Designing a minibinder against a tRNA methyltransferase

How can a small protein grip a surface that mixes oily side chains with charges and exposed loop backbone? Covering nonpolar groups is generally favorable, but polar groups that lose their water need new partners. This is the problem posed by a site on tRNA (pseudouridine(54)-N(1))-methyltransferase from Candidatus Verstraetearchaeota archaeon.

Target sequence: MKTIIVHASKALLASPNRGLLSRSISASLLLSHSVRSDVKLEVFIDDVRISFVSQKMRNIRPDEQSLLGVINKAVRIAGSKPRKVFEGVYVRHEDIASFAASIKHGDKLFYDDLEGSLLNIHEVRTPFSIVFTLSEPIKLRDLLSKQGFKRVKLGSSKLHVDQVIAVLNILLDRGEQLWRYWKKL

Starting binder: GLRLELIDNSARVYNEDTGEILMNLPSDVINQLAKQVGGPSEEFLIGLQFDLVEQRFSSPEVLENMTVVVELDGEIRTMNFKEFEDLVDEMNQ

Structure prediction before any mutation:
Amino acid sequence: MKTIIVHASKALLASPNRGLLSRSISASLLLSHSVRSDVKLEVFIDDVRISFVSQKMRNIRPDEQSLLGVINKAVRIAGSKPRKVFEGVYVRHEDIASFAASIKHGDKLFYDDLEGSLLNIHEVRTPFSIVFTLSEPIKLRDLLSKQGFKRVKLGSSKLHVDQVIAVLNILLDRGEQLWRYWKKL
Amino acid sequence: GLRLELIDNSARVYNEDTGEILMNLPSDVINQLAKQVGGPSEEFLIGLQFDLVEQRFSSPEVLENMTVVVELDGEIRTMNFKEFEDLVDEMNQ
Repeated sequence: MKTIIVHASKALLASPNRGLLSRSISASLLLSHSVRSDVKLEVFIDDVRISFVSQKMRNIRPDEQSLLGVINKAVRIAGSKPRKVFEGVYVRHEDIASFAASIKHGDKLFYDDLEGSLLNIHEVRTPFSIVFTLSEPIKLRDLLSKQGFKRVKLGSSKLHVDQVIAVLNILLDRGEQLWRYWKKL
Repeated sequence: GLRLELIDNSARVYNEDTGEILMNLPSDVINQLAKQVGGPSEEFLIGLQFDLVEQRFSSPEVLENMTVVVELDGEIRTMNFKEFEDLVDEMNQ
């Protein structure tokens, strides 16, 4: 099981960059013909935790308007107890620090283009949790470091979160099979 | 339509009409990942991008109208998505 955690501010939902959130959700959960069964997605809009349970998801549409509609509804109805937003989608108030502290098993990673170490894909083992932020990472660095998250990156260039998620899913799906493309040399 | 460019050991997908960049994987990322899997960067790039495009752009209309530009062995070739799929299949034999 891969636990993907995407953090964003509420201000992002009103900005031109809100499509980055919907694409990050799609990259986490969706294949061309199905929903991933090996991923748990947690989206944090500030202190609103939105959980996507892939095994229970039915009829989720991959388009930006539909995905952002689910997120906006979740933010509107969030409360102290879990509530169902959509089939397989649940919401509650919870800050990311409290959630991070609850993670007891597997590697804990935080994607950080600036301060991360290069990720060695061969050392990644399930279960693991990885945090991405669409906001300023500085507050999350200290917070997640206290919870044992190690900072990682794919290279020195800054990447959009949806791209990193998609690349990681492909690399982990293919494992050793990706290098077959070069064996003909 | 969409345009996929696999040039200078990097990948970019953008909307030709609007200029919106939908995917951008610079060469430092590609080179670092290819080193880890022990393979030549060009073939790794092509295989990775085929998988990414196939998973993210599942609409037959989108794929049918995609222009693909590939640099391989110093040669730049322009093709459609079906020809790109055939190239990937050839590489896998």

Every structure and every shift in binding described here comes from computation, with no experiment to check it. Each design makes a replacement in the reference, meaning the best binder so far. The binder has 93 residues, so higher numbers belong to the target; lower numbers belong to the binder unless marked otherwise.

1. What does D28E, a longer acid in the first helix, do? Prediction: the modelled interaction gets much weaker. D28 hydrogen-bonds to target S156 and S157, including their backbone, while the glutamate design has no reliable placement on the target. Since the charge is unchanged, the extra methylene probably pushes the carboxylate out of register with this loop.

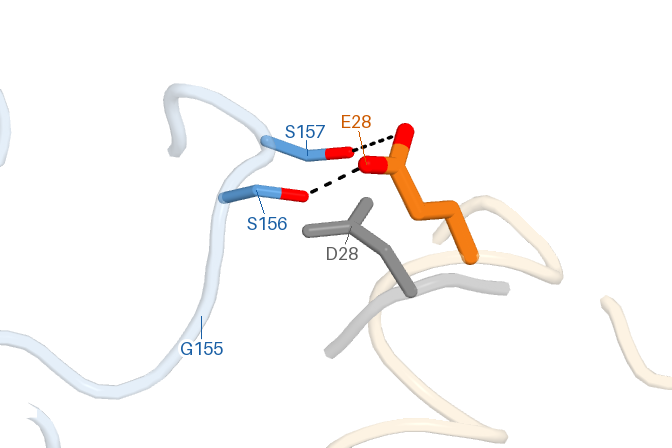
D28E beside target G155, S156 and S157, with the old side chain in gray, the new one in orange and target residues in blue. Dashes in these pictures mark polar contacts in a single prediction; some don't hold up in repeat predictions, and the text doesn't count them.

2. How does L22G, in the third strand, fare? Prediction: it underperforms badly in silico. L22 only grazes target Q163, and glycine makes no lasting contact. Elsewhere, E43 loses target L185 and N92 loses target Y181. Glycine tends to destabilize strands, so the cost may come through the binder's own fold.

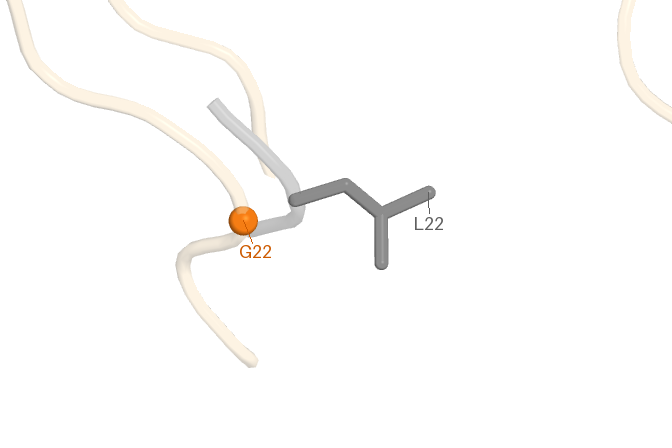
L22G, with no target residue near enough to be drawn.

3. What follows from F44V in the second helix? Prediction: this design is predicted to bind far more weakly. F44 rests against target L171, and with valine no dependable complex emerges. The short, branched side chain probably cannot fill the space the ring occupies.

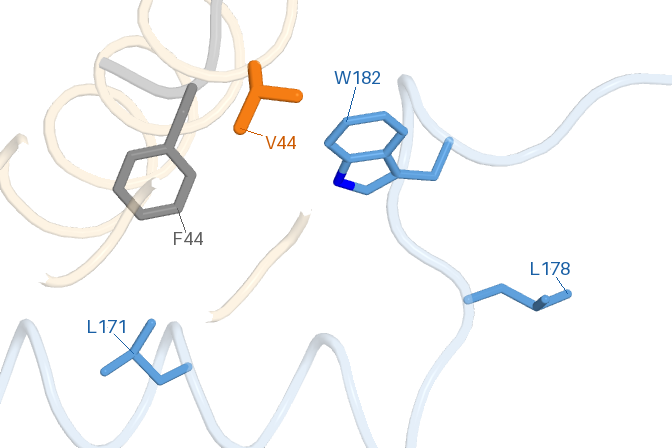
F44V with target L171, L178 and W182.

4. Does M91L, in the fourth helix, change anything? Prediction: it outperforms the starting binder in silico and becomes the reference. Methionine brushes target K184, and leucine brushes both Y181 and K184. Meanwhile L25 loses target V167, V37 loses W179, and the salt bridge from R56 to D162 disappears. These contacts do not explain the gain.

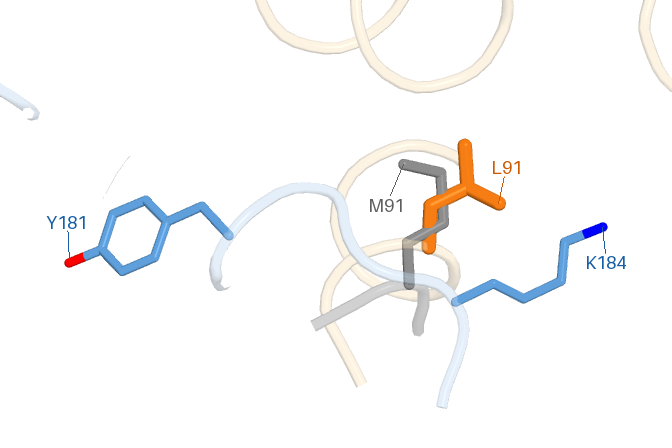
M91L with target Y181 and K184.

5. With M91L carried forward, what does L52A do in the second helix? Prediction: it is expected to hurt severely. L52 lies across A166, V167 and I170 on a target helix, whereas alanine only just reaches I170. V37 regains target W179, but that apparently cannot repay the lost hydrophobic coverage.

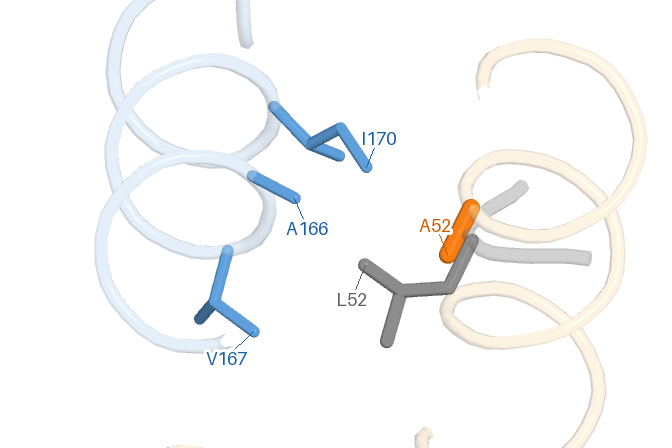
L52A with target A166, V167 and I170.

6. What if E43V trades a charge in the second helix for a nonpolar group? Prediction: it is predicted to be tolerated, and the reference stays. Glutamate skims target W182, while valine settles against W182 and L185, and Q36 gains contact with target I121. The added contacts bring no clear benefit.

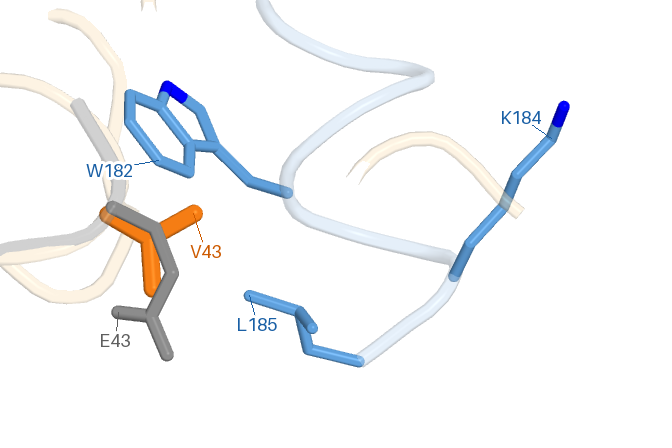
E43V with target W182, K184 and L185.

7. And E43D, which shortens the acid? Prediction: the modelled interaction is about as strong as before, so E43 remains. Aspartate sits more fully against target W182 and forms a salt bridge with K184. As glutamate, valine and aspartate perform alike, this position probably contributes little.

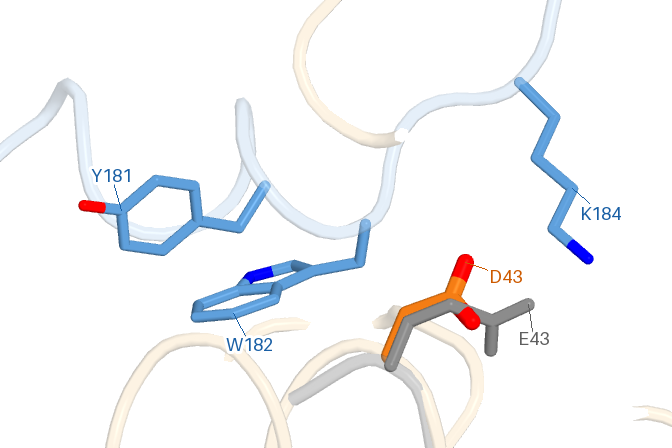
E43D with target Y181, W182 and K184.

8. What happens when L33R puts a charge into the first helix? Prediction: the replacement is predicted to be highly damaging. L33 meets target L171, leucine against leucine, and the arginine design finds no convincing binding position. A long, charged side chain is probably hard to accommodate in this nonpolar spot.

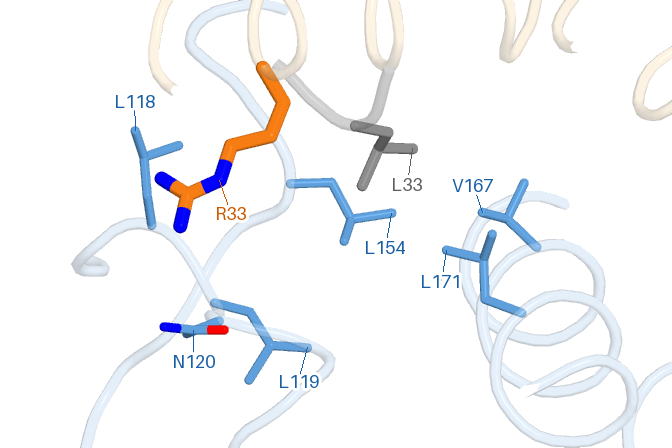
L33R laid onto the reference's pose, with target L118, L119, N120, L154, V167 and L171.

9. How does E54D, in the second helix, compare? Prediction: it is predicted to bind more weakly. Either acid makes only glancing contact with target S32. Elsewhere Q36 gains target I121, L48 gains W182, and R56 recovers its salt bridge, so the contacts leave the decline unexplained. Aspartate's lower preference for helices is one possible cause.

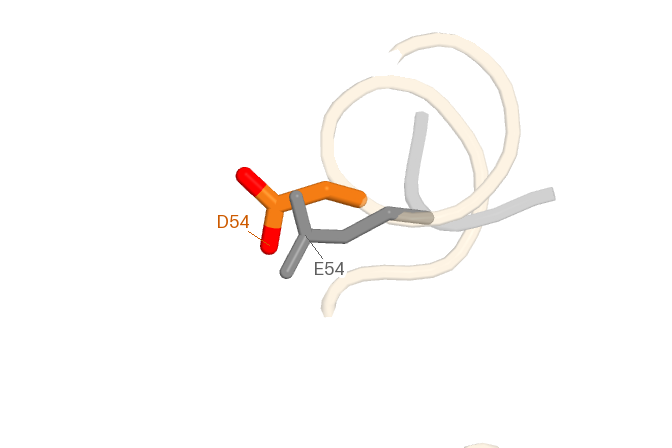
E54D, with no target residue close enough to appear.

10. What comes of L25F, which adds a ring to the third strand? Prediction: the modelled interaction weakens sharply. L25 touches target Q163 in the reference, and phenylalanine touches both Q163 and V167. The wider contact does not account for the loss, though the rigid ring may strain the fit nearby.

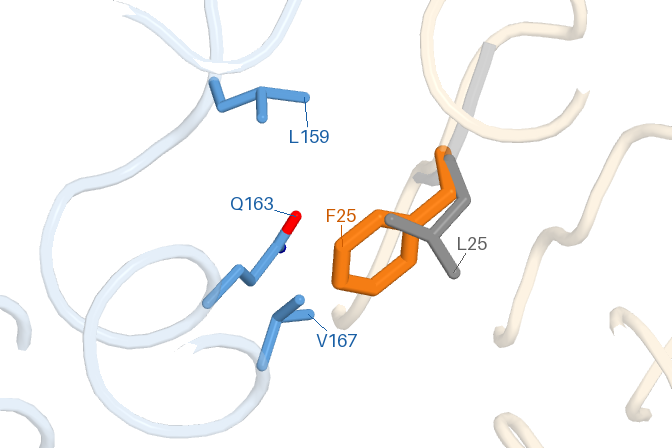
L25F with target L159, Q163 and V167.

11. What about P40F, in the loop between the first two helices? Prediction: it is expected to hurt greatly. Proline has no stable target contact here, and phenylalanine only grazes L171 and W182. F44 gains target R174 and Q55 hydrogen-bonds to target S26, but P26, D28 and N92 lose packing against L159, S157 and Y181, respectively. Such scattered changes suggest that proline shapes the loop and so helps position the binder.

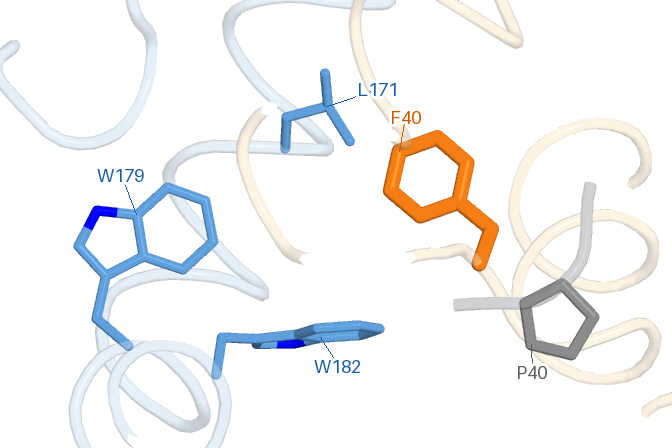
P40F with target L171, W179 and W182.

12. How does F44I, an aliphatic replacement for the ring, perform? Prediction: it underperforms by a wide margin in silico. In this reference F44 contacts target L171, L178 and W182. Isoleucine keeps W182 and adds W179 but loses both leucines. A new backbone hydrogen bond from E54 to target S32 and the restored R56 salt bridge do not compensate, suggesting that hydrophobicity without the ring's shape is insufficient.

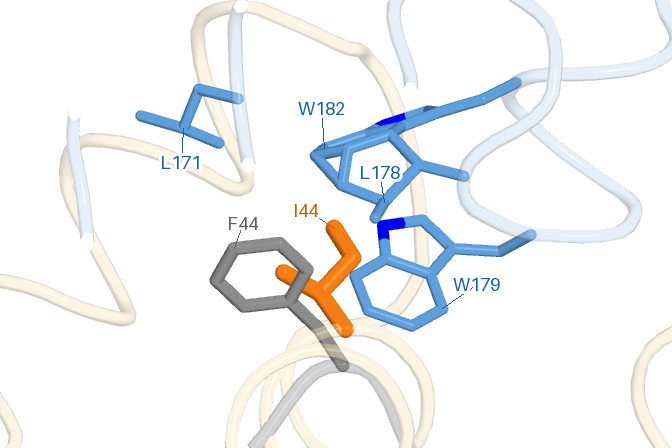
F44I with target L171, L178, W179 and W182.

13. What does F44S, small and polar, do at the same place? Prediction: it is predicted to bind much more weakly. The ring's contacts with target L171, L178 and W182 give way to a complex too uncertain to interpret. Serine presumably lacks both the reach and the nonpolar surface for this patch.

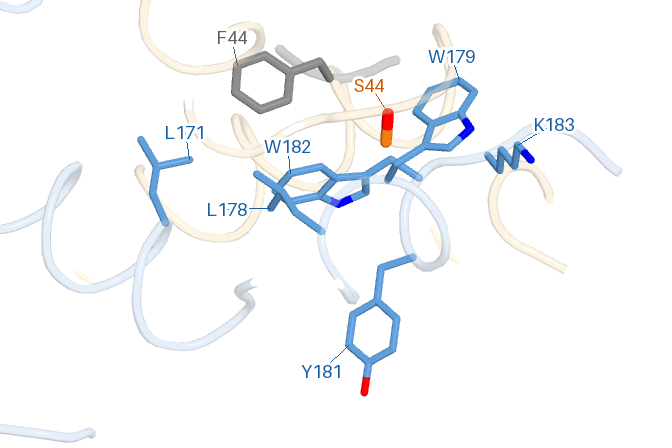
F44S laid onto the reference's pose, with target L171, L178, W179, Y181, W182 and K183.

14. What is the effect of L33V, which keeps that position nonpolar? Prediction: the modelled interaction gets far weaker. Both residues contact target L171, so the partners alone give no explanation. Valine may fill the space less completely, and its branching near the backbone is less suited to a helix.

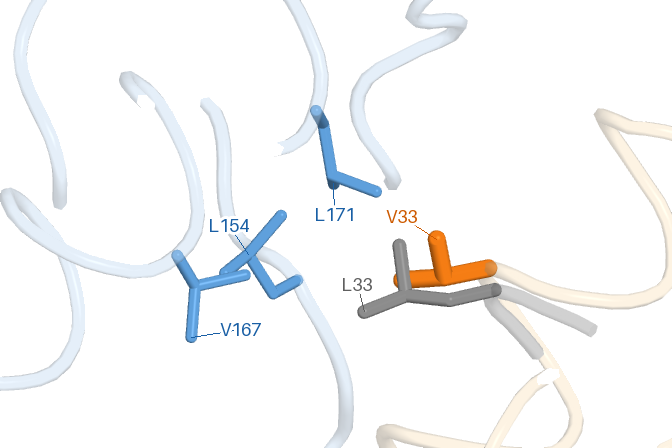
L33V with target L154, V167 and L171.

15. How does F44V behave now that M91L is present? Prediction: it underperforms in silico, plainly though by less than it did against the starting binder. Valine loses target L171 and L178 and keeps only a faint touch on W182. Q36 gains target I121 and S58 gains target S32, apparently too little to replace the ring.

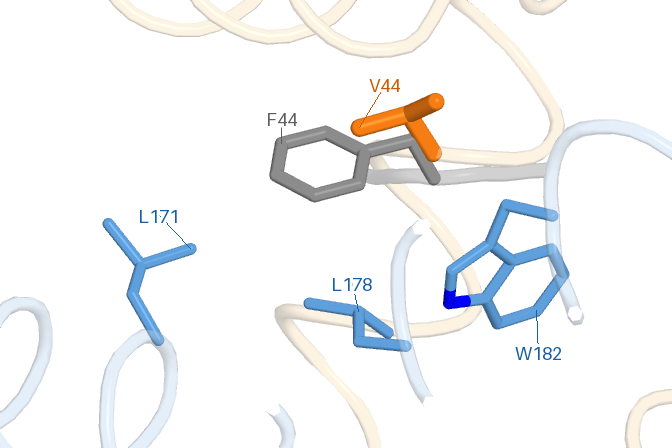
F44V in the M91L background, with target L171, L178 and W182.

16. And how does D28E behave alongside M91L? Prediction: it is again predicted to be very damaging. D28 nestles against target S156 and S157 and hydrogen-bonds to their backbone, while the glutamate design cannot be placed with confidence. The same result in both backgrounds supports a strict length requirement.

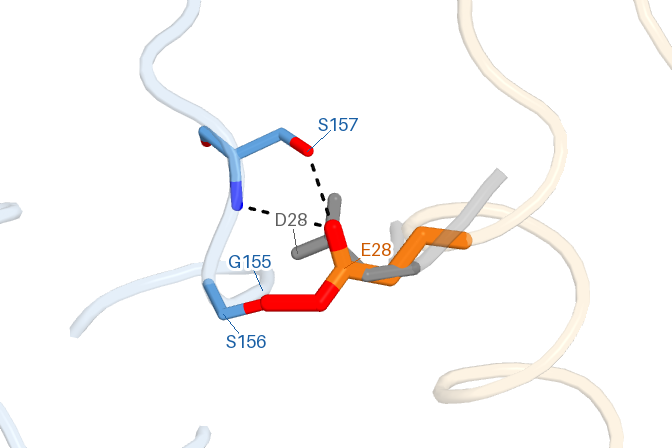
D28E in the M91L background, with target G155, S156 and S157.

17. What happens when G39M adds a side chain to the loop after the first helix? Prediction: this design is predicted to bind more tightly and becomes the reference. Glycine has no persistent contact, whereas methionine lies against target W182. L48 also gains W182, L25 regains V167 and Q36 gains I121, although N24 loses its backbone hydrogen bond to Q163. The flexible, nonpolar methionine probably helps enclose the tryptophan ring.

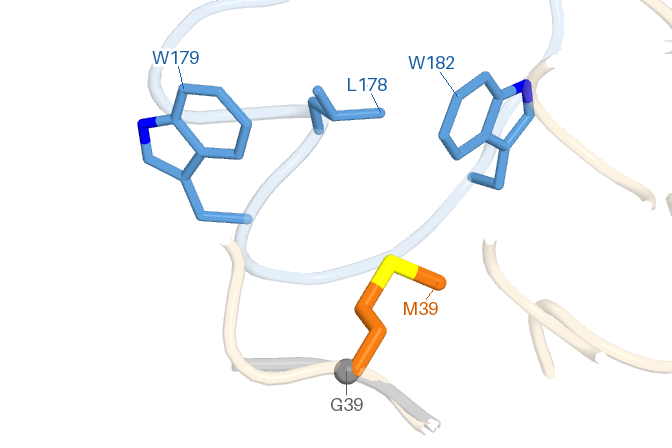
G39M with target L178, W179 and W182.

The best design overall carries G39M/M91L. It is predicted to bind far more tightly than the starting binder, and its interface is modelled with confidence.

Final sequence: GLRLELIDNSARVYNEDTGEILMNLPSDVINQLAKQVGMPSEEFLIGLQFDLVEQRFSSPEVLENMTVVVELDGEIRTMNFKEFEDLVDELNQ

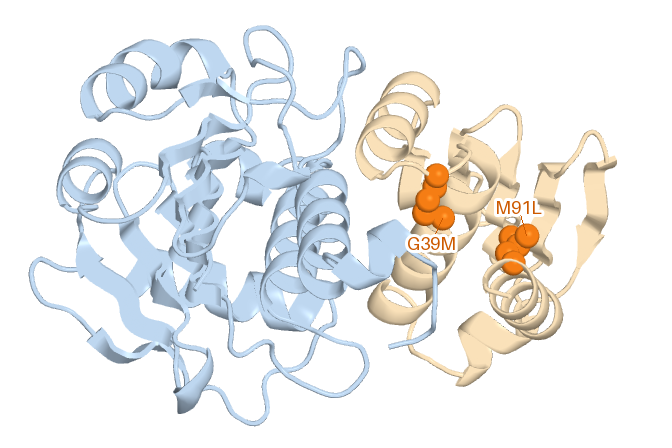
The final complex, with the target in pale blue, the binder in pale orange and the G39M/M91L side chains as orange spheres.

What, then, does this target want? The predictions favor closely fitted nonpolar side chains: leucine at binder position 33 against target L171, leucine at 52 across A166, V167 and I170, phenylalanine at 44 against L171 and W182, and methionine at 39 on W182. At the target's S156 and S157 loop, they favor the short aspartate at 28. In the final model, Q36 also hydrogen-bonds to target backbone and D51 forms a salt bridge with R174, though no replacement tests either.

The predictions also favor leucine at 91 and keeping L22, P40 and E54, for reasons their direct contacts do not settle, while position 43 accepts either acid or valine. They argue against shrinking 33, 44 or 52, putting arginine at 33, lengthening the acid at 28, and placing phenylalanine at 25 or 40. Throughout, they appear to reward a side chain's exact length and shape more than added contact alone.